# A helical minibinder against CheY

A phenylalanine on the last strand of the target lies at one side of the binding site, across a nonpolar surface from a helix bearing methionine and aromatic side chains. The target is the chemotaxis protein CheY from Proteus mirabilis, and the binder is an 85-residue, three-helix miniprotein. All structures and binding changes here are computed, not measured.

Target sequence: MNKALVGKKILIIDDEVVFRTMLTEYFSHEKACVYATDNGSQALLLLEEGLRPDLILCDIRMPVMNGPTFLCHLEQRHWSFPVIAISCTDNMAEIDDMLRFGAQDVFLSP

Starting binder: MDEEELEEEKKLFRKAMLFPFSYIEDWLEFAISGNRDPRTWRRLRRDNRGIRRRILRLFREFRSRRGREYQEEFMEDFLKFLRRK

A model of the two together, with the target as the first chain:
């Protein structure tokens, strides 16, 4: 069990049910507090309601509000929550955009 | 299809899926510690990029050699693996 995750708040933003379930189960098993949404707009609502995550895992391509747009909203609100992006593609332009918009890193999902 | 070969590919896929989680755990430990040495963060990012390139090649190979149905089977196998912990 990784002690760094215990009690940490992780916000997951991913519209694919299987992958979102996998992330939720992994981090919950590590005793993190997981909040899962399927788009950036729902994530913004949680943040506006007072959720202060220790880490945001944000998909790049999502319906309603995509990853780059979500990051822009964080910047506009002057919220500095750390973001790690997850991509289902190896499109370097999209990866570079997420890094330019402030993501700490980008990881590939299968 | 050789059943033993398929099981070995599923094990490799599990290892590839676990790398991002391990890095995220290390990153969280760095982020919440009182020690904010920027050299440690830059090293972690650099190390992850090298591993990421290898993982990208592996996933691209899986997608090209296996249809979407087999890719979904590998994902469900990984989910079962997580649930057994």
């Amino acid at each position: 069990m990784n002690k760094a995750l215990v009690g940490k708040k992780i916000l997951i933003i991913d519209d694919e049910v299987v992958f979102r379930t996998m992330l939720t189960e992994y981090f919950s098993h590590e005793k993190a507090c997981v909040y899962a949404t399927d788009n950036g707009s729902q994530a913004l609502l949680l943040l506006e309601e007072g959720l202060r995550p220790d880490l945001i895992l944000c998909d790049i391509r999502m319906p309603v509000m995509n990853g780059p747009t979500f990051l822009c909203h964080l910047e506009q609100r002057h919220w500095s929550f750390p973001v790690i992006a997850i991509s289902c593609t190896d499109n370097m332009a999209e990866i570079d955009d997420m890094l330019r918009f402030g993501a700490q890193d980008v990881f590939l999902s299968p | 299809m050789d059943e033993e070969e398929l099981e070995e590919e599923k094990k490799l896929f599990r290892k590839a899926m676990l790398f991002p989680f391990s890095y995220i755990e290390d990153w969280l430990e760095f982020a919440i510690s009182g020690n904010r040495d920027p050299r440690t963060w830059r090293r972690l990012r650099r190390d992850n990029r090298g591993i990421r390139r290898r993982i990208l090649r592996l996933f691209r190979e899986f997608r090209s050699r296996r249809g979407r149905e087999y890719q979904e089977e590998f994902m469900e196998d990984f989910l079962k693996f997580l649930r057994r912990k």

Each round applies one or more swaps to the running best, and only predicted improvements carry forward. Target residues are labelled as CheY's, and all others are the binder's.

## The last CheY strand and the face of binder helix 1

Round 1 makes Asn48Gln in helix 2, where asparagine hydrogen-bonds to CheY Asp105 and rests against CheY Phe107. For this variant, predicted target affinity is lower than for the running best. No reliable pose emerges, but the extra methylene may push the amide past its partner.

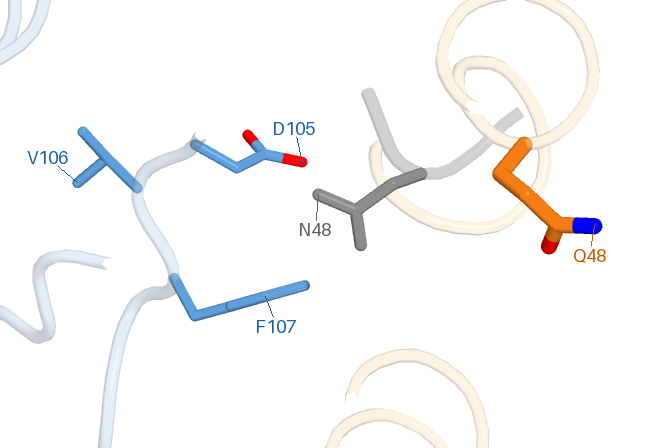
Asn48Gln near CheY Asp105 and Phe107, with the old side chain gray, the new one orange and target residues blue. These views use one predicted model apiece and draw its polar contacts as dashes; the text follows the consensus of the predictions, so the two can differ.

Round 2 introduces Leu28Glu in helix 1, replacing a leucine that contacts CheY Leu5 and Leu55. Against the running best, the prediction is worse. The model cannot place the variant with confidence, plausibly because a carboxylate is costly to bury between leucines.

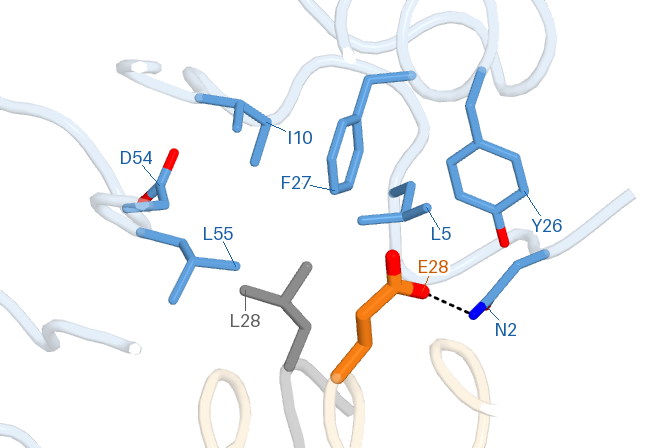
Leu28Glu with CheY Leu5, Phe27 and Leu55.

Round 3 combines Phe13Met/Met17Tyr/Phe59Met. All three original residues touch CheY Pro110. Met17 in helix 1 also meets CheY Phe19 and Met22, and Phe59 in helix 2 meets CheY Leu108 and Ser109. The variant is expected to bind less avidly than the running best. Its pose is uncertain. Losing two rings around the proline may matter, although no swap is isolated.

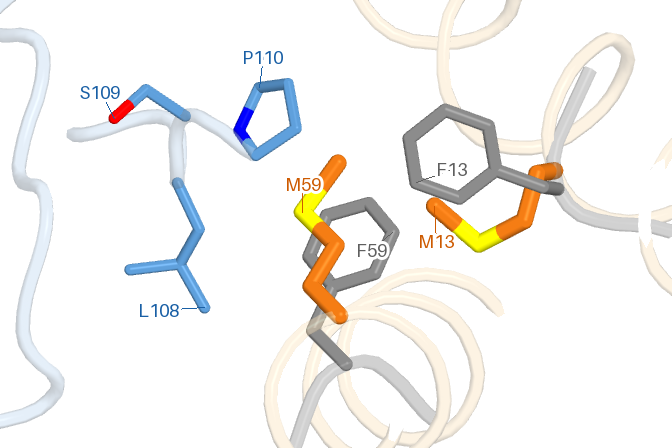
Phe13Met and Phe59Met beside CheY Leu108, Ser109 and Pro110.

Round 4 tests Phe21Ala/Glu29Gly in helix 1. Phe21 lies against CheY Leu23, Tyr26 and Phe27, and Glu29 against CheY Ala4. Modelled affinity is lower than that of the running best. There is no dependable structure, but alanine probably leaves a cavity, and glycine may loosen the helix.

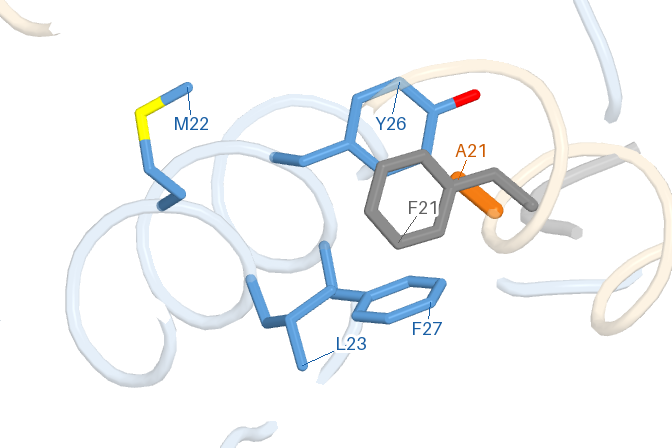
Phe21Ala among CheY Met22, Leu23, Tyr26 and Phe27.

## Around CheY Phe19, Tyr26 and Phe107

Round 5 makes Pro20Leu/Lys85Gln. Pro20 in helix 1 touches CheY Phe107, while the terminal Lys85 leans on CheY His29 and hydrogen-bonds to it through its own backbone. With the running best as reference, predicted binding is better, and both swaps are kept. Leu20 spans CheY Phe19 and Phe107, Gln85 retains only the hydrogen bond, and Phe21 loses CheY Phe27. Leucine may fill more space and regularize the helix, though its share of the gain is unknown.

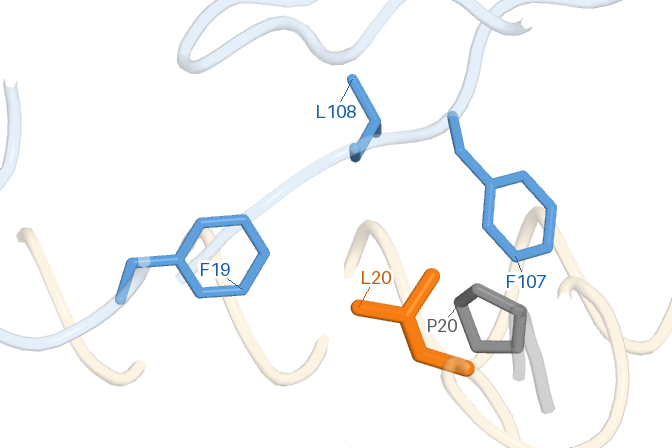
Pro20Leu with CheY Phe19, Phe107 and Leu108.

Round 6 tries Glu25Met/Trp27Leu in helix 1. Glu25 hydrogen-bonds to CheY Asn2 and Tyr26 and sits near the like-charged CheY Glu30, while Trp27 covers CheY Leu55, Pro82, Ile84 and Gln104. The variant is predicted to bind about as well as the running best and is set aside. Met25 contacts CheY Asn2, Leu5, Tyr26, Phe27 and Glu30, but Leu27 keeps only CheY Ile84. Relief of charge repulsion may offset the lost bonds and packing.

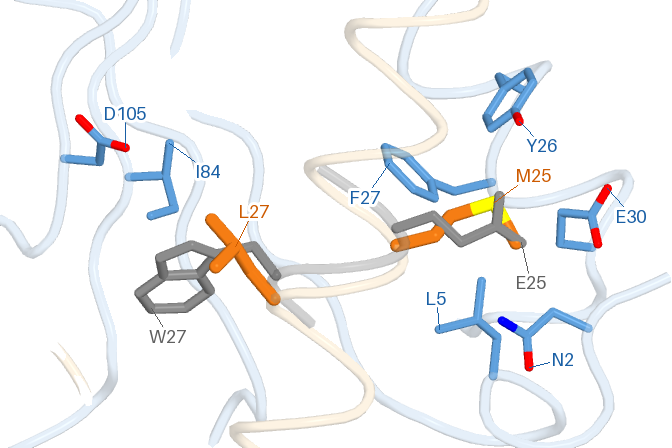
Glu25Met/Trp27Leu near CheY Tyr26, Glu30 and Ile84.

Round 7 pairs Met17Phe/Arg52Tyr. Met17 touches CheY Phe19, Met22 and Pro110. Arg52 in helix 2 forms a salt bridge with CheY Asp105, bonds to the CheY Val106 backbone and contacts CheY Phe107. Computed affinity is higher, making this the running best. Phe17 keeps the same partners, whereas Tyr52 only grazes CheY Phe107 and Leu108. Elsewhere, Phe21 gains CheY Phe19 and Phe74 gains CheY Met22, while Leu79 and Arg83 lose interactions. These mixed changes do not clearly explain the result.

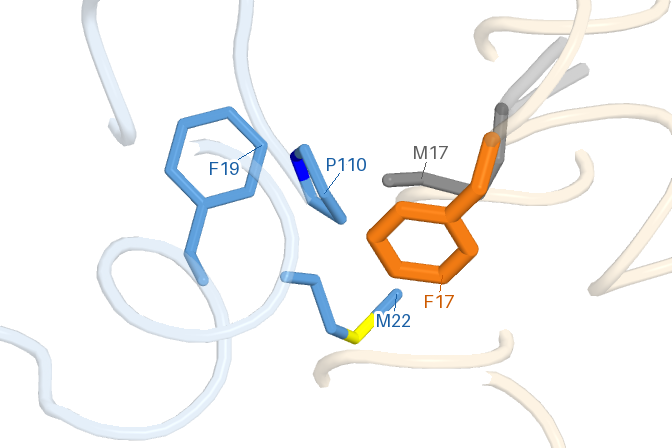
Met17Phe beside CheY Phe19, Met22 and Pro110.

Round 8 makes Phe21Tyr/Tyr23Leu in helix 1. Phe21 nestles among CheY Phe19, Met22, Leu23 and Tyr26, and Tyr23 rests on CheY Phe107. Relative to the running best, the prediction is far worse. No convincing pose results. The added hydroxyl may lack a partner in this oily patch, and leucine may be a poor substitute for the aromatic contact.

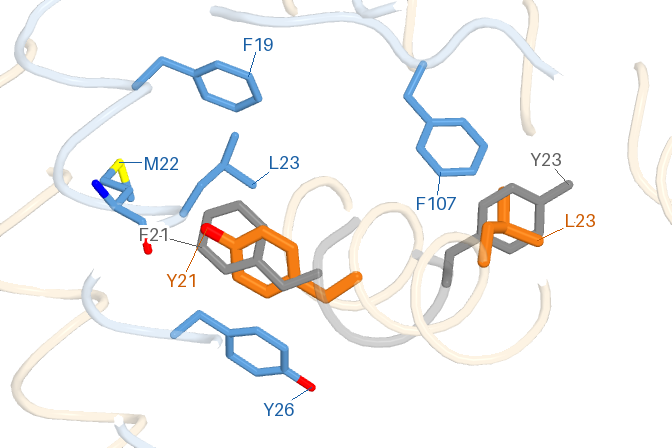
Phe21Tyr/Tyr23Leu with CheY Phe19, Leu23, Tyr26 and Phe107.

## The edge near CheY Leu5 and Glu30

Round 9 introduces Leu18Val/Glu25Trp in helix 1. Leu18 touches CheY Tyr26, and Glu25 hydrogen-bonds to that tyrosine and contacts CheY Leu5. The variant is expected to bind far less avidly than the running best. Val18 has no stable contact, Trp25 meets CheY Asn2 and Leu5, and the binder shifts, taking Ile24 off CheY Phe27 and Leu57. The bulky indole, the shorter valine or both may unseat the helix.

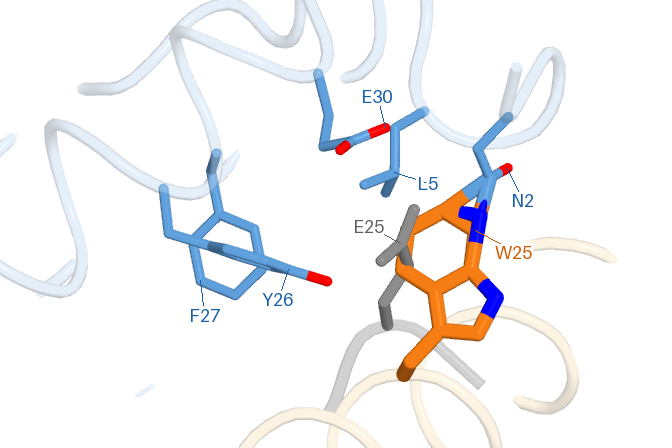
Glu25Trp near CheY Asn2, Leu5 and Tyr26.

Round 10 tests Glu25Lys alone, replacing the same glutamate beside CheY Leu5, Tyr26 and Glu30. Predicted affinity is higher than for the running best, so the swap carries forward. Lys25 forms a salt bridge with CheY Glu30 and lies along CheY Leu5 and Phe27, while Arg83 regains a bridge to CheY Glu25. Turning repulsion into attraction is the likely benefit.

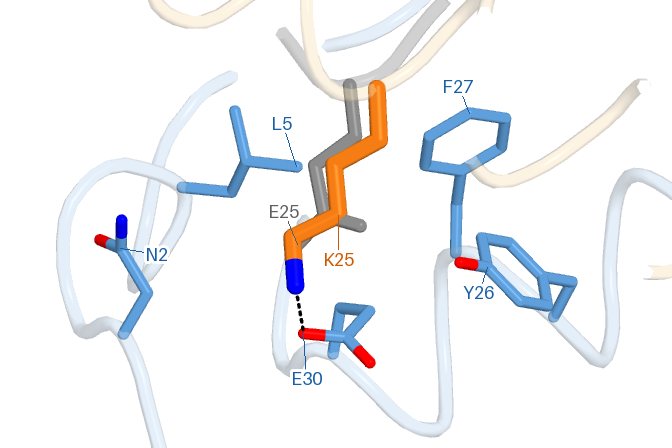
Glu25Lys with CheY Leu5, Phe27 and Glu30.

Round 11 makes Lys25His, exchanging the lysine paired with CheY Glu30. Compared with the running best, modelled binding is worse. His25 keeps the same neighbours and hydrogen-bonds to CheY Tyr26, but the salt bridge disappears. Because histidine is mostly neutral, this suggests that charge is worth more here than the hydrogen bond.

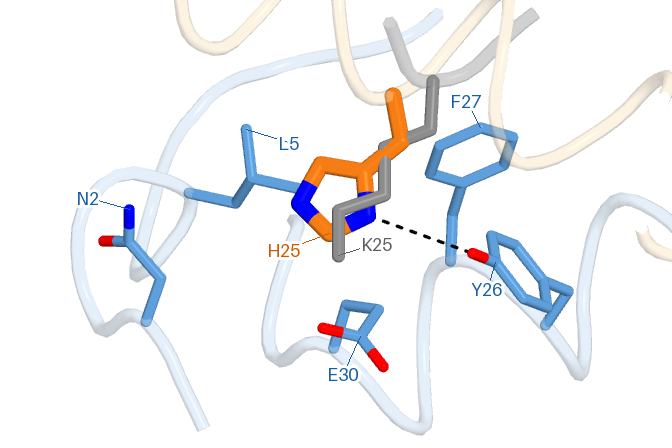
Lys25His with CheY Tyr26, Phe27 and Glu30.

Round 12 applies Leu28Ile/Glu29Ile. Leu28 contacts CheY Leu5, Phe27 and Leu55, while Glu29 bonds to CheY Asn2 and touches CheY Ala4 and Leu5. The variant is predicted to bind more avidly than the running best and replaces it. Ile28 trades CheY Leu5 for CheY Leu57, and Ile29 keeps the packing without the hydrogen bond. Together they probably match this aliphatic surface more closely.

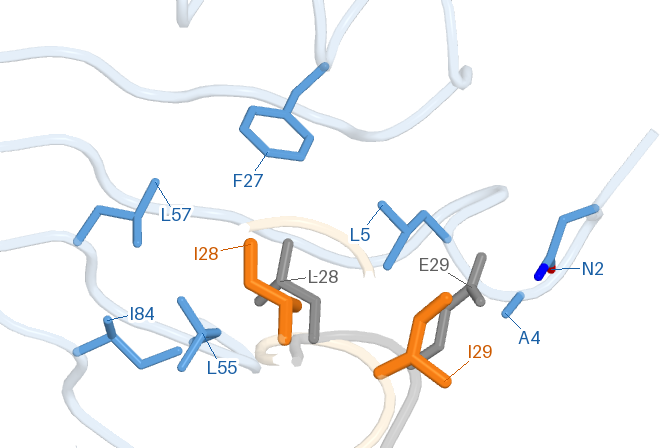
Leu28Ile/Glu29Ile beside CheY Ala4, Leu5, Leu55 and Leu57.

## Binder helix 3 and CheY Met22

Round 13 combines Leu20Ile/Phe78Asp/Leu79Tyr. Leu20 touches CheY Phe19. In helix 3, Phe78 rests on CheY Met22, and Leu79 on CheY Thr21 and Glu25. Computed affinity falls far below that of the running best. The binding mode is unresolved. Placing a charge against methionine is a plausible cause, but either other swap could contribute.

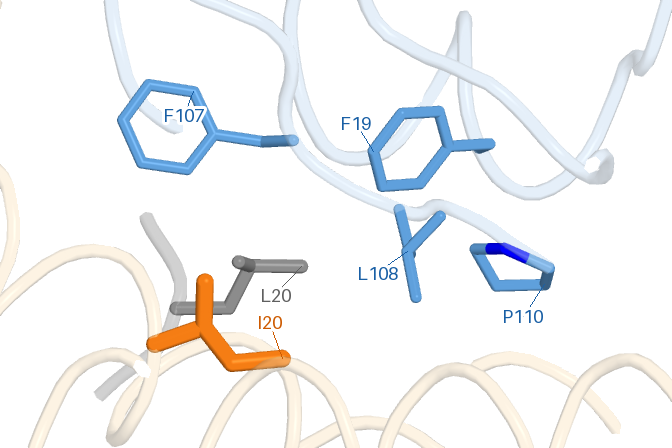
Leu20Ile near CheY Phe19, Phe107 and Pro110.

Round 14 makes Ser22Val/Phe74Asn/Phe78Tyr. Ser22 in helix 1 brushes CheY Tyr26, and both helix 3 phenylalanines contact CheY Met22. Against the running best, the prediction is much worse. The pose is again doubtful. As in round 13, more polar side chains may spoil the cover over the methionine.

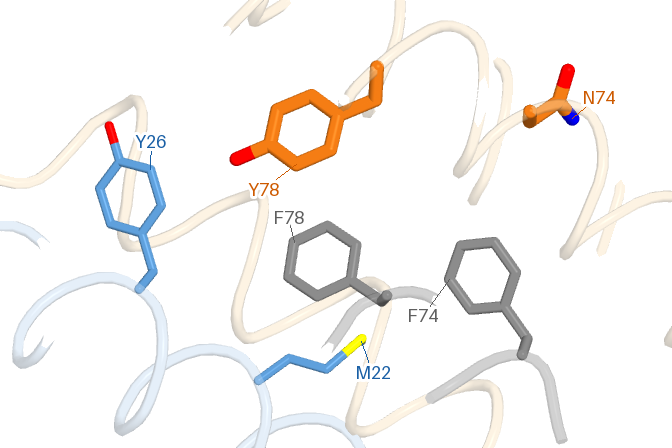
Phe74Asn and Phe78Tyr, laid onto the earlier design's pose, with CheY Met22 and Tyr26.

## The CheY sheet and its adjoining helix

Round 15 tests Trp27Leu/Ala31Val in helix 1. Trp27 now contacts CheY Ile84, Asp105 and Phe107, while Ala31 only just reaches CheY Leu55, Pro82 and Gln104. The variant is expected to bind about as well as the running best and is not kept. Leu27 retains only CheY Phe107, but Val31 settles against CheY Leu55, Pro82 and Ile84, perhaps compensating for the missing indole.

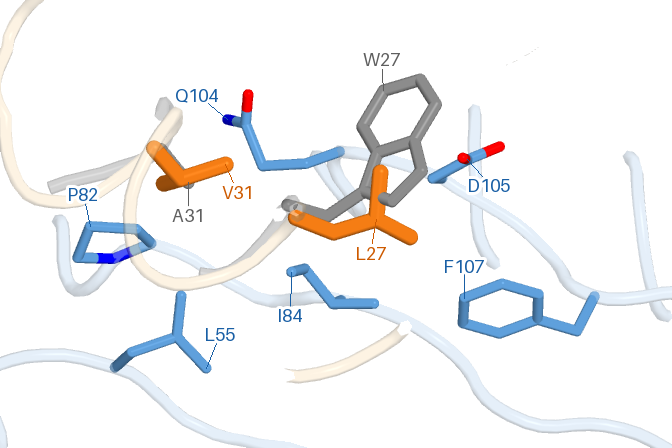
Trp27Leu/Ala31Val with CheY Leu55, Pro82, Ile84 and Phe107.

Round 16 introduces Phe21Met/Trp41Ala. Phe21 contacts CheY Phe19, Met22, Leu23 and Tyr26, whereas Trp41 in helix 2 skims CheY Asp105. Predicted affinity is far lower than for the running best. Met21 keeps only CheY Leu23 and Tyr26, Ala41 has no lasting contact, and Ile24 loses CheY Phe27 and Leu57. New peripheral contacts apparently cannot make up for thinner central packing, and removing tryptophan may also weaken the fold.

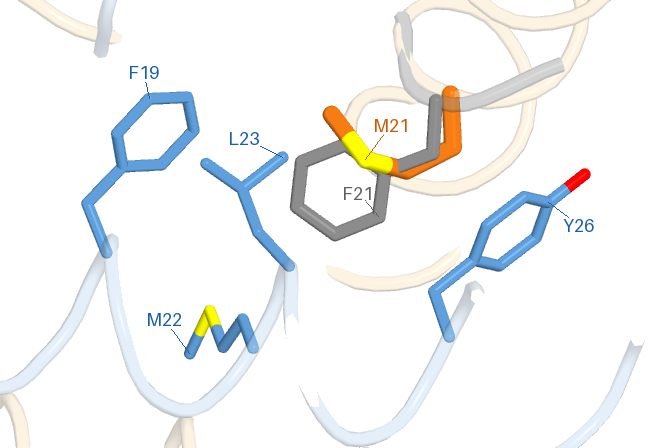
Phe21Met among CheY Phe19, Met22, Leu23 and Tyr26.

Round 17 makes Ile24Leu/Leu56Ser/Gln71Lys, one swap per helix. Ile24 contacts CheY Phe27, Leu57 and Phe107, Leu56 touches CheY Leu108, and Gln71 grazes CheY Val18. With the running best as reference, modelled binding is better, and all three are kept. Leu24 holds the same partners, Ser56 lightly meets CheY Pro110, and Lys71 hydrogen-bonds to that proline's backbone. Helix 1 gains contacts with CheY Ile10, Val106 and Phe107, while Phe17 and Leu20 leave CheY Phe19. The new bond or closer seating on the sheet could account for the gain.

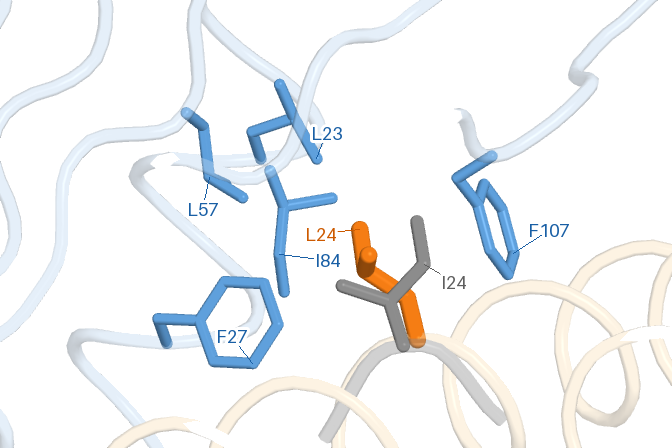
Ile24Leu beside CheY Phe27, Leu57 and Phe107.

## The whole interface

The round 17 design is the overall best and is predicted to bind far better than the start. It carries Met17Phe/Pro20Leu/Ile24Leu/Glu25Lys/Leu28Ile/Glu29Ile/Arg52Tyr/Leu56Ser/Gln71Lys/Lys85Gln.

Final binder: MDEEELEEEKKLFRKAFLFLFSYLKDWIIFAISGNRDPRTWRRLRRDNRGIYRRISRLFREFRSRRGREYKEEFMEDFLKFLRRQ

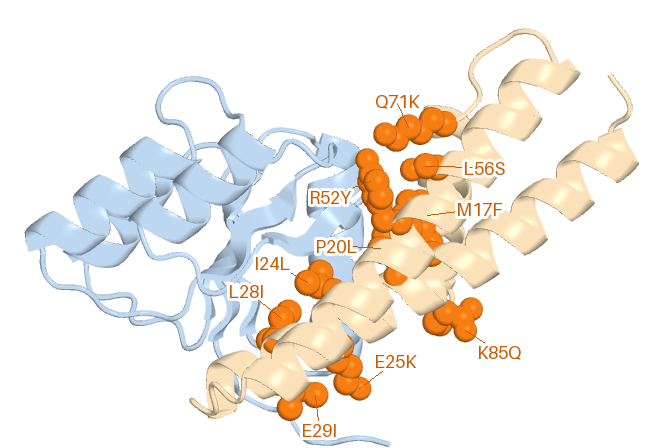
The final complex, with CheY pale blue, the binder pale orange and side chains that differ from the start as orange spheres.

The predictions favor a nonpolar face on helix 1, with Phe21 against the CheY helix, aliphatic residues at 20, 24 and 28 over the sheet, and Ile29 beside CheY Ala4 and Leu5. Trp27 adds coverage, though leucine is tolerated in both combinations tried. Position 25 does best with a positive charge facing CheY Glu30. Helix 2 follows the last CheY strand, with asparagine preferred to glutamine at 48, and Tyr52, Phe59 and helix 3's Lys71 gather around CheY Pro110. Phe17, Met75, Phe78, Leu79 and Leu82 give CheY Met22 a hydrophobic surround.

The predictions argue against acidic residues at 25 and 28. On the less direct evidence of combined swaps, they also disfavor replacing Phe21, placing tryptophan at 25, and bringing polar side chains up against CheY Met22.